# Fitting a helical minibinder to a DsrE/DsrF-like protein

A binder at this site has to cover aromatic and aliphatic side chains while also accommodating the charged and polar groups around them. The surface, formed mainly by a helix and neighboring strands, belongs to a DsrE/DsrF-like family protein from Nanoarchaeota.

Target sequence: MAKYVILFTKEDKNSLEKVIEFSKALKSSGAEDVKLCFTLEGIKMLDKRNEEYKLIISRHLQDLNKLNIKVNSCKDCSLKYNIDEENIIYKDEIFSFEVLNKLVDQGYHIITF

Starting binder, 63 residues: DPLAKYLSEKDPVMGKIYLAPMSFVQSGQKELAIRVLEYLLERSDDPEEQAILREMLRIVRAQ

The binder's second helix lies against target Lys18, Phe22 and Phe113, and its third runs along target Ala25, Leu26 and Ser29. All structures and binding changes here come from prediction, with nothing measured in the lab. Each mutant is made from, and compared with, the template, meaning the best design so far. All mutations are in the binder.

## 1. p.Leu53Tyr

With p.Leu53Tyr, predicted binding is greatly improved, and this mutant becomes the template. Position 53 is in the fourth helix, where neither leucine nor tyrosine keeps a consistent contact with the target. Its contacts therefore do not explain the gain. The larger ring may help settle the binder's own helices, but that is conjecture.

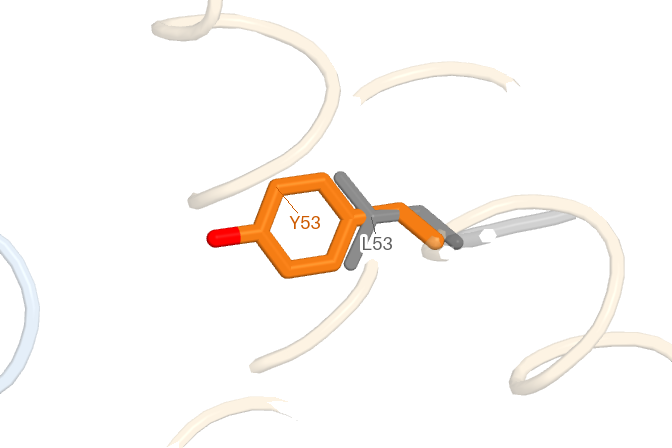
Close-up of p.Leu53Tyr, with the old side chain gray and the new one orange; target residues, blue in these close-ups, are too distant to be drawn here. The close-ups each come from a single predicted structure, whose polar contacts are dashed; only those that persist from model to model count as bonds in the text.

## 2. p.Lys16Ser

The p.Lys16Ser mutant is expected to be a weaker binder and is set aside. In the second helix, Lys16 hydrogen-bonds to the backbone of target Thr112 and rests against target Phe113. Serine keeps the ring contact but loses the hydrogen bond, probably because it is too short to reach.

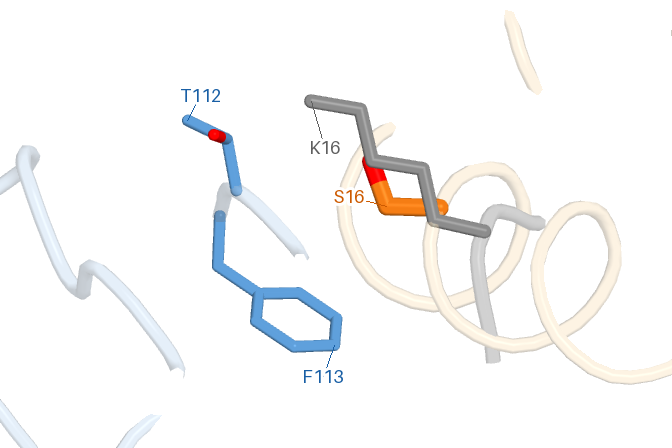
The p.Lys16Ser mutation with target Thr112 and Phe113.

## 3. p.Ile17Val

Predicted binding is essentially unchanged by p.Ile17Val, so the template stays. Ile17, in the second helix, touches target Lys18, Phe22 and Phe113. Valine, one carbon smaller, trades Phe22 for target Val19 and keeps the other two. A branched hydrophobic side chain of either size appears to suit this patch.

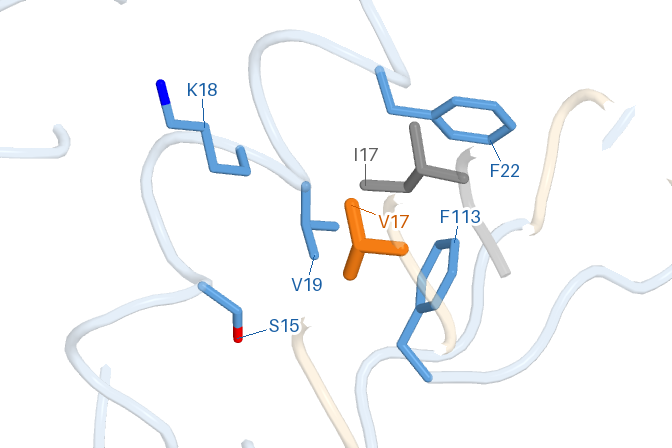
The p.Ile17Val mutation among target Ser15, Lys18, Val19, Phe22 and Phe113.

## 4. p.Arg35Met

The p.Arg35Met mutation is computed to be strongly unfavorable and is dropped. Arg35, in the third helix, lies against target Ser29 and makes a backbone hydrogen bond with it. Methionine still touches the serine, but the bond disappears, as do binder Gln29's and Leu32's contacts with target Tyr4. Since a backbone bond needs no particular side chain, removing the charged group may act by shifting this end of the interface.

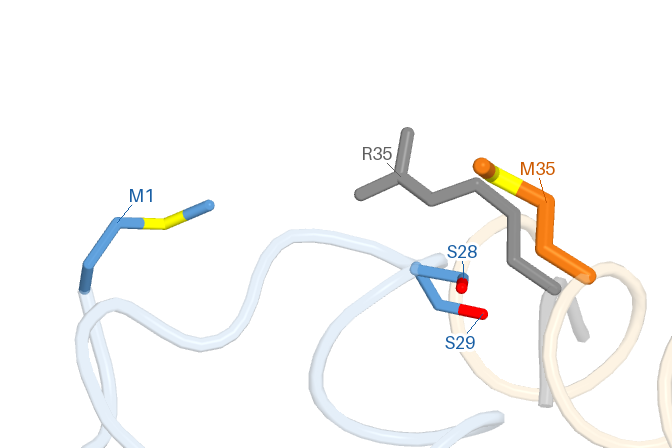
The p.Arg35Met mutation near target Ser28 and Ser29.

## 5. p.Leu40Phe

Introducing p.Leu40Phe is expected to hurt considerably, and leucine is retained. Both side chains reach from the third helix to target Phe22 and Ala25. With phenylalanine, however, binder Arg43 loses its salt bridge to target Glu21, and binder Tyr39 leaves target Lys24. The bulkier ring plausibly pushes its neighbors out of position.

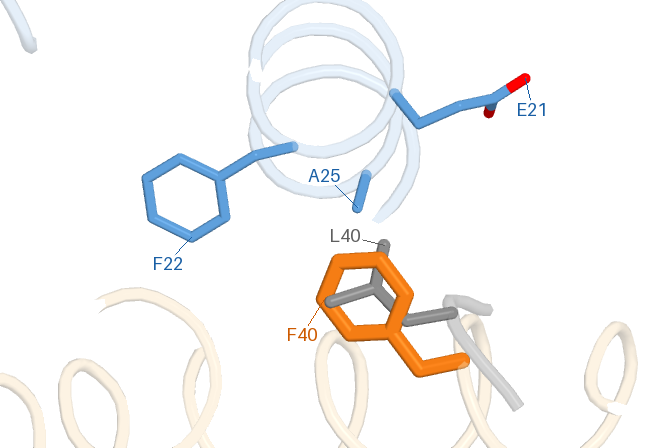
The p.Leu40Phe mutation facing target Glu21, Phe22 and Ala25.

## 6. p.Ile17Lys and p.Tyr39Leu

Combining p.Ile17Lys with p.Tyr39Leu greatly reduces predicted binding, and neither is kept. In the template, Ile17 meets target Lys18, Phe22 and Phe113, while Tyr39 in the third helix covers target Lys24, Ala25 and Ser28. The mutant docks differently: Lys17 makes a backbone hydrogen bond with target Asn101, and Leu39 meets target Asp76 and Phe97. A charge in the hydrophobic patch could disfavor the original placement, though the two mutations cannot be separated.

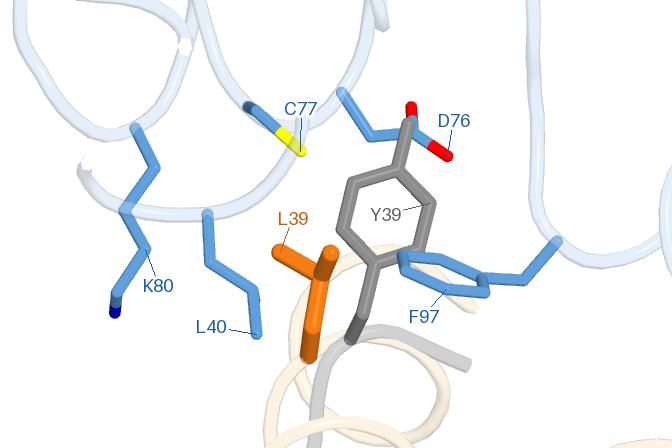
The p.Tyr39Leu mutation, with the old binder laid onto the new pose, near target Asp76 and Phe97.

## 7. p.Tyr39Glu and p.Arg43Gln

The mutant carrying p.Tyr39Glu and p.Arg43Gln is expected to bind more weakly and is not adopted. Glu39 retains tyrosine's contacts with target Ala25 and Ser28 but loses target Lys24. One turn along the third helix, Gln43 only grazes target Glu21, where arginine forms a salt bridge. Either loss could contribute.

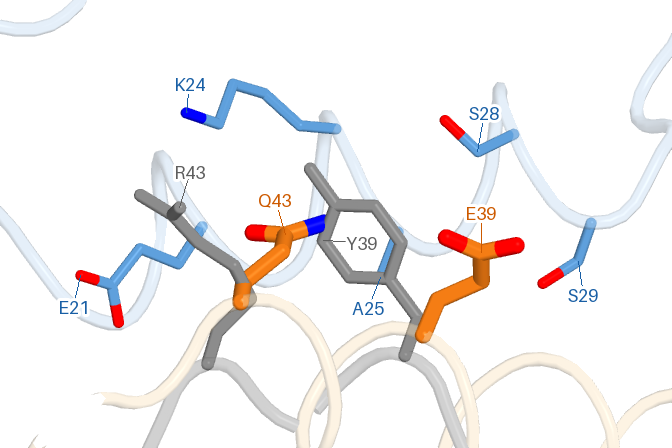
The p.Tyr39Glu and p.Arg43Gln mutations along target Glu21, Lys24, Ala25 and Ser28.

## 8. p.Arg35Trp

Predicted binding falls sharply with p.Arg35Trp, leaving the template in place. Tryptophan touches target Ser28 as well as Ser29, yet lacks the backbone hydrogen bond seen with arginine. Binder Met14 and Ile17 also lose target Lys18. As with methionine, an uncharged, largely hydrophobic side chain seems poorly matched to this polar helix end.

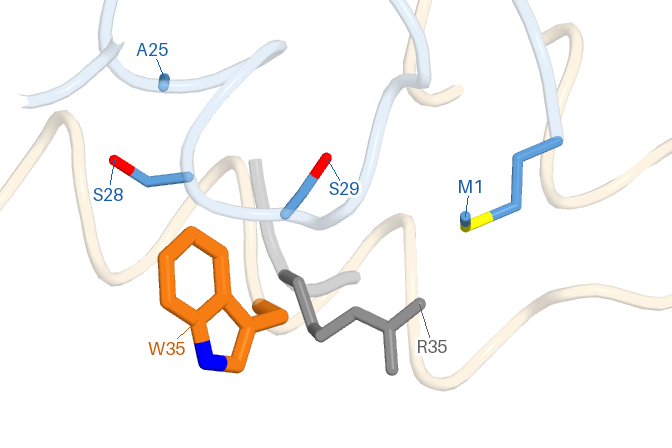
The p.Arg35Trp mutation beside target Ala25, Ser28 and Ser29.

## 9. p.Arg43Glu

The charge reversal p.Arg43Glu is computed to be highly unfavorable and is discarded. Arg43 pairs with target Glu21, despite sitting near the positive target Lys24. Glutamate replaces that salt bridge with two negative charges close together. This suggests that Glu21 matters more than Lys24 in setting the preferred charge here.

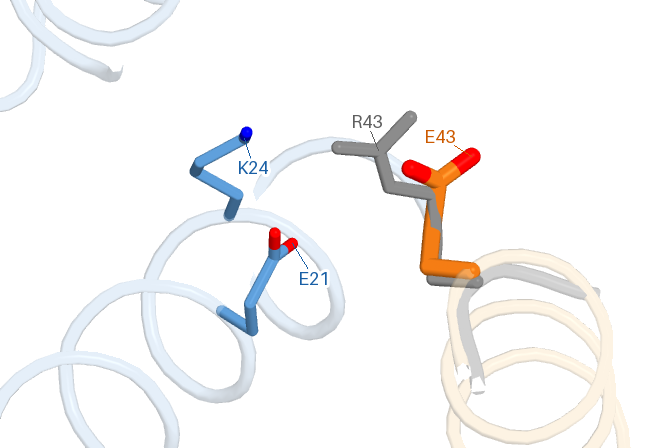
The p.Arg43Glu mutation with target Glu21 and Lys24.

## 10. p.Tyr39Val

On its own, p.Tyr39Val is expected to hurt, so tyrosine stays. Its ring spans target Lys24, Ala25 and Ser28, whereas valine reaches only Ala25. The smaller footprint is a likely cause, and valine's lower helix propensity may add to it.

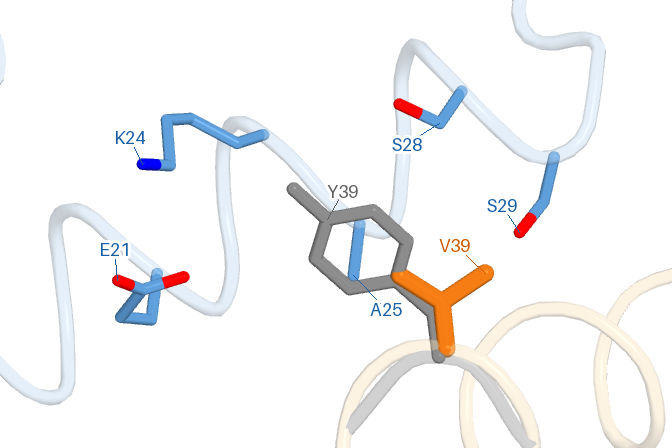
The p.Tyr39Val mutation opposite target Lys24, Ala25 and Ser28.

## 11. p.Val36Trp

The p.Val36Trp mutant is expected to be a much weaker binder and goes no further. Val36, in the third helix, nestles against target Ala25 and Leu26 and makes a backbone hydrogen bond with target Ser29. With tryptophan, the binder cannot be placed reliably, so no new contacts can be described. The helices probably approach too closely here to admit an indole.

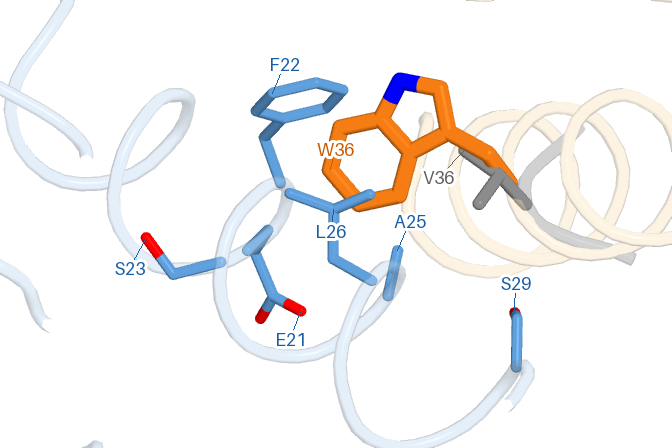
The p.Val36Trp mutant laid onto the earlier design's pose, near target Phe22, Ala25, Leu26 and Ser29.

## 12. p.Glu49Ile

Predicted binding is reduced by p.Glu49Ile, and the template is unchanged. Glu49 forms a salt bridge from the fourth helix to target Lys18. Isoleucine can touch the lysine but cannot balance its charge. Binder Asp11 pairs with Lys18 instead, apparently without making up the difference.

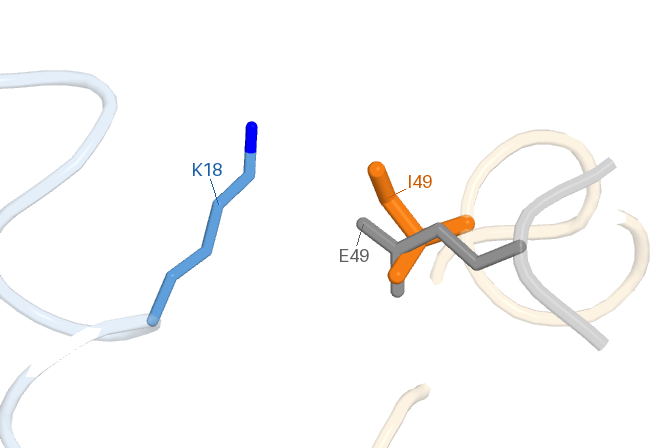
The p.Glu49Ile mutation next to target Lys18.

## 13. p.Arg35Asp and p.Leu40Val

Together, p.Arg35Asp and p.Leu40Val are computed to be unfavorable, and both are left behind. Asp35 lacks the backbone hydrogen bond and only brushes target Ser29. Val40 makes just marginal contact with target Phe22 and Ala25, which leucine covers. Both shorter side chains seem to loosen the third helix's fit, in unknown proportions.

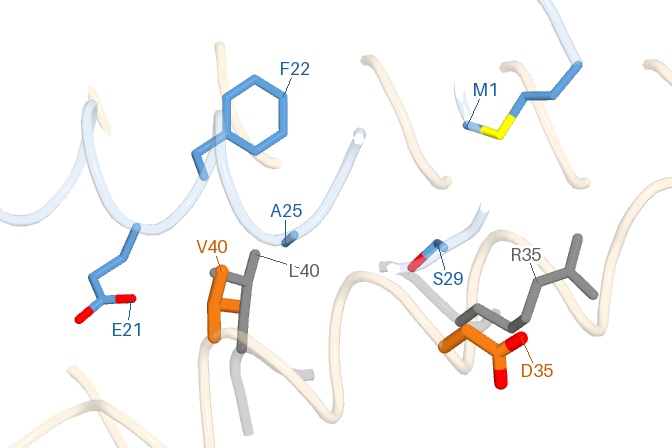
The p.Arg35Asp and p.Leu40Val mutations with target Phe22, Ala25 and Ser29.

## 14. p.Gln29Lys and p.Arg35Lys

The pair p.Gln29Lys and p.Arg35Lys is expected to help, and this mutant becomes the template. In the loop between the second and third helices, Lys29 gives up glutamine's hydrogen bond to target Tyr4 and lies against target Ala2. Lys35 preserves arginine's contact and backbone hydrogen bond with target Ser29, consistent with a preference for a long, positive side chain. These contacts do not clearly explain the gain, and neither mutation can be credited alone.

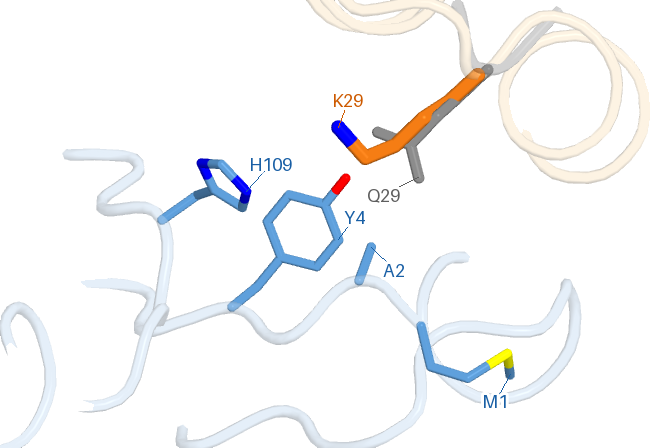
The p.Gln29Lys mutation near target Ala2, Tyr4 and His109.

## 15. p.Ser27Gln

The p.Ser27Gln mutation is computed to be roughly neutral and is not carried forward. Ser27, late in the second helix, has no persistent target contact. Glutamine extends just far enough to skim target Tyr4 and His109, apparently too lightly to matter.

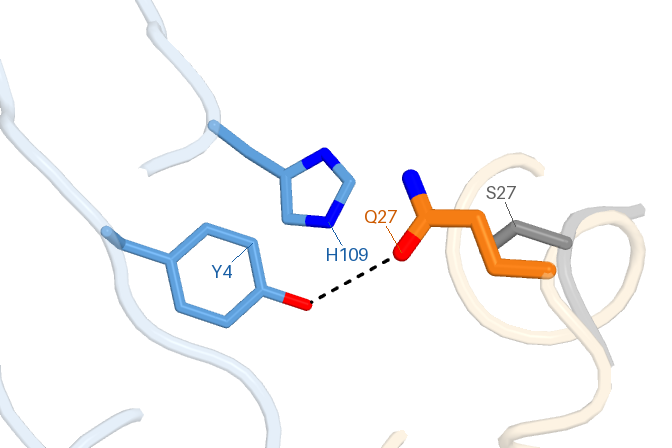
The p.Ser27Gln mutation with target Tyr4 and His109.

## 16. p.Pro12Leu

With p.Pro12Leu, predicted binding is greatly reduced, so proline remains. Pro12 makes no lasting target contact, and leucine only grazes target Lys10. Elsewhere, binder Ile17 moves from target Phe22 to Val19. The direct contacts explain little, but proline may help define the start of the second helix and so position the residues that follow.

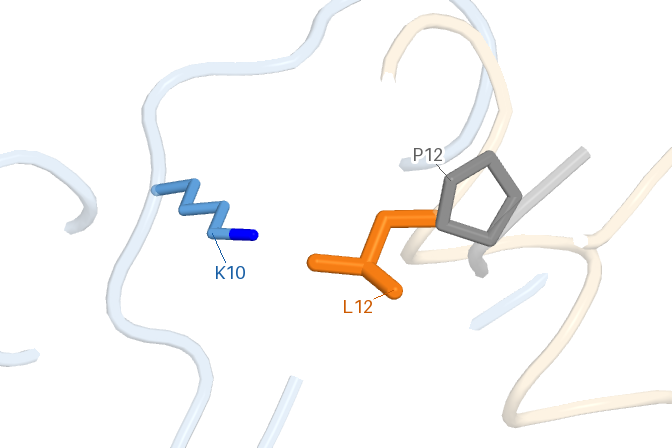
The p.Pro12Leu mutation near target Lys10.

## 17. p.Arg43Tyr

A weaker binder is expected from p.Arg43Tyr, which is not kept. Tyrosine lies against target Glu21 but cannot form arginine's salt bridge, and binder Leu40 loses its contact with that glutamate. Removing the like-charge proximity to target Lys24 does not appear to compensate.

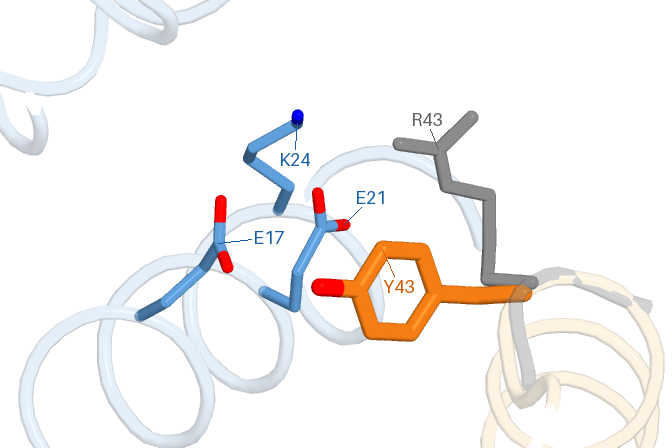
The p.Arg43Tyr mutation with target Glu17, Glu21 and Lys24.

## 18. p.Ile17Leu and p.Arg43Ser

Making both p.Ile17Leu and p.Arg43Ser is expected to hurt substantially, and the template stands. Leu17 keeps target Phe22 and Phe113 but loses target Lys18, while Ser43 hardly reaches target Glu21. Binder Lys16 also loses its hydrogen bond to target Thr112. The missing salt bridge fits the other results at position 43, although leucine's share is unknown.

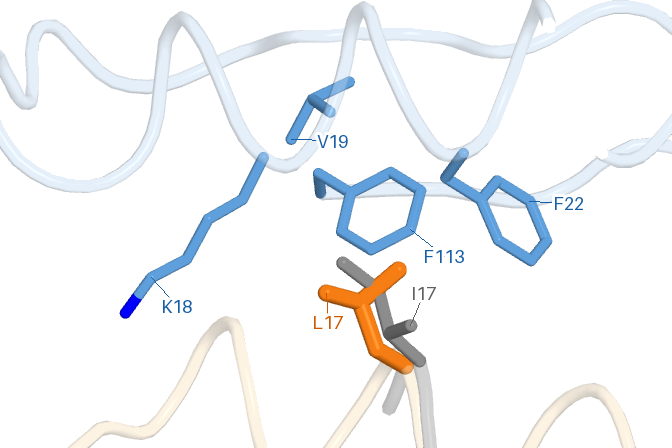
The p.Ile17Leu mutation among target Lys18, Val19, Phe22 and Phe113.

## 19. p.Ala20Pro and p.Tyr39Arg

The combination of p.Ala20Pro and p.Tyr39Arg is computed to be very unfavorable and is not retained. In the second helix, Pro20 adds target Ile111 and Phe113 to alanine's contact with Phe22. Arg39 loses target Lys24 but gains target Ser29 and a hydrogen bond to the backbone of target Ser28. Meanwhile, binder Val13 leaves target Ser15 and Phe113, and binder Lys16 loses its bond to target Thr112. Proline may distort the helix, but either mutation could be responsible.

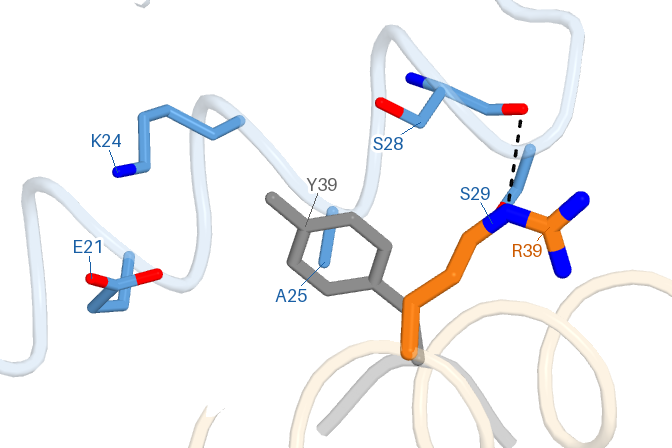
The p.Tyr39Arg mutation along target Lys24, Ala25, Ser28 and Ser29.

## What this target wants from a binder

The best design is mutant 14, carrying p.Leu53Tyr, p.Gln29Lys and p.Arg35Lys. It is expected to be a much stronger binder than the starting design, and its interface is modelled with confidence.

Final sequence: DPLAKYLSEKDPVMGKIYLAPMSFVQSGKKELAIKVLEYLLERSDDPEEQAIYREMLRIVRAQ

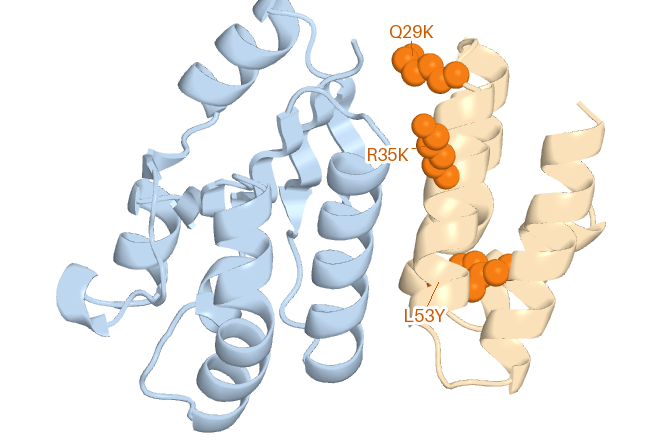
The final complex, with the target pale blue, the binder pale orange and side chains that differ from the start as orange spheres.

The predictions favor a closely fitted hydrophobic center. Binder position 17 takes isoleucine or valine near target Phe113, position 36 a compact valine against target Ala25 and Leu26, and position 40 leucine over target Phe22 and Ala25. Binder Tyr39 supplies broad coverage of the target helix. Binder Val13, Met14, Ala20, Phe24 and Leu32 complete the packing, though none is varied alone.

Around that center, the predictions favor specific polar partners: binder Lys16 for the backbone of target Thr112, Arg43 for target Glu21, Glu49 for target Lys18, and lysine or arginine at position 35 beside target Ser29. Binder Lys29 is supported only in combination with Lys35. Binder Pro12 and Tyr53 are also favored despite lacking consistent target contacts.

The predictions argue against large rings at binder positions 36 and 40, hydrophobic replacements at 35 and 49, a short side chain at 16 or 39, and above all a negative charge among the substitutions tried alone at 43. Lysine at 17 and proline at 20 also warrant caution, although each appears only in a double mutant.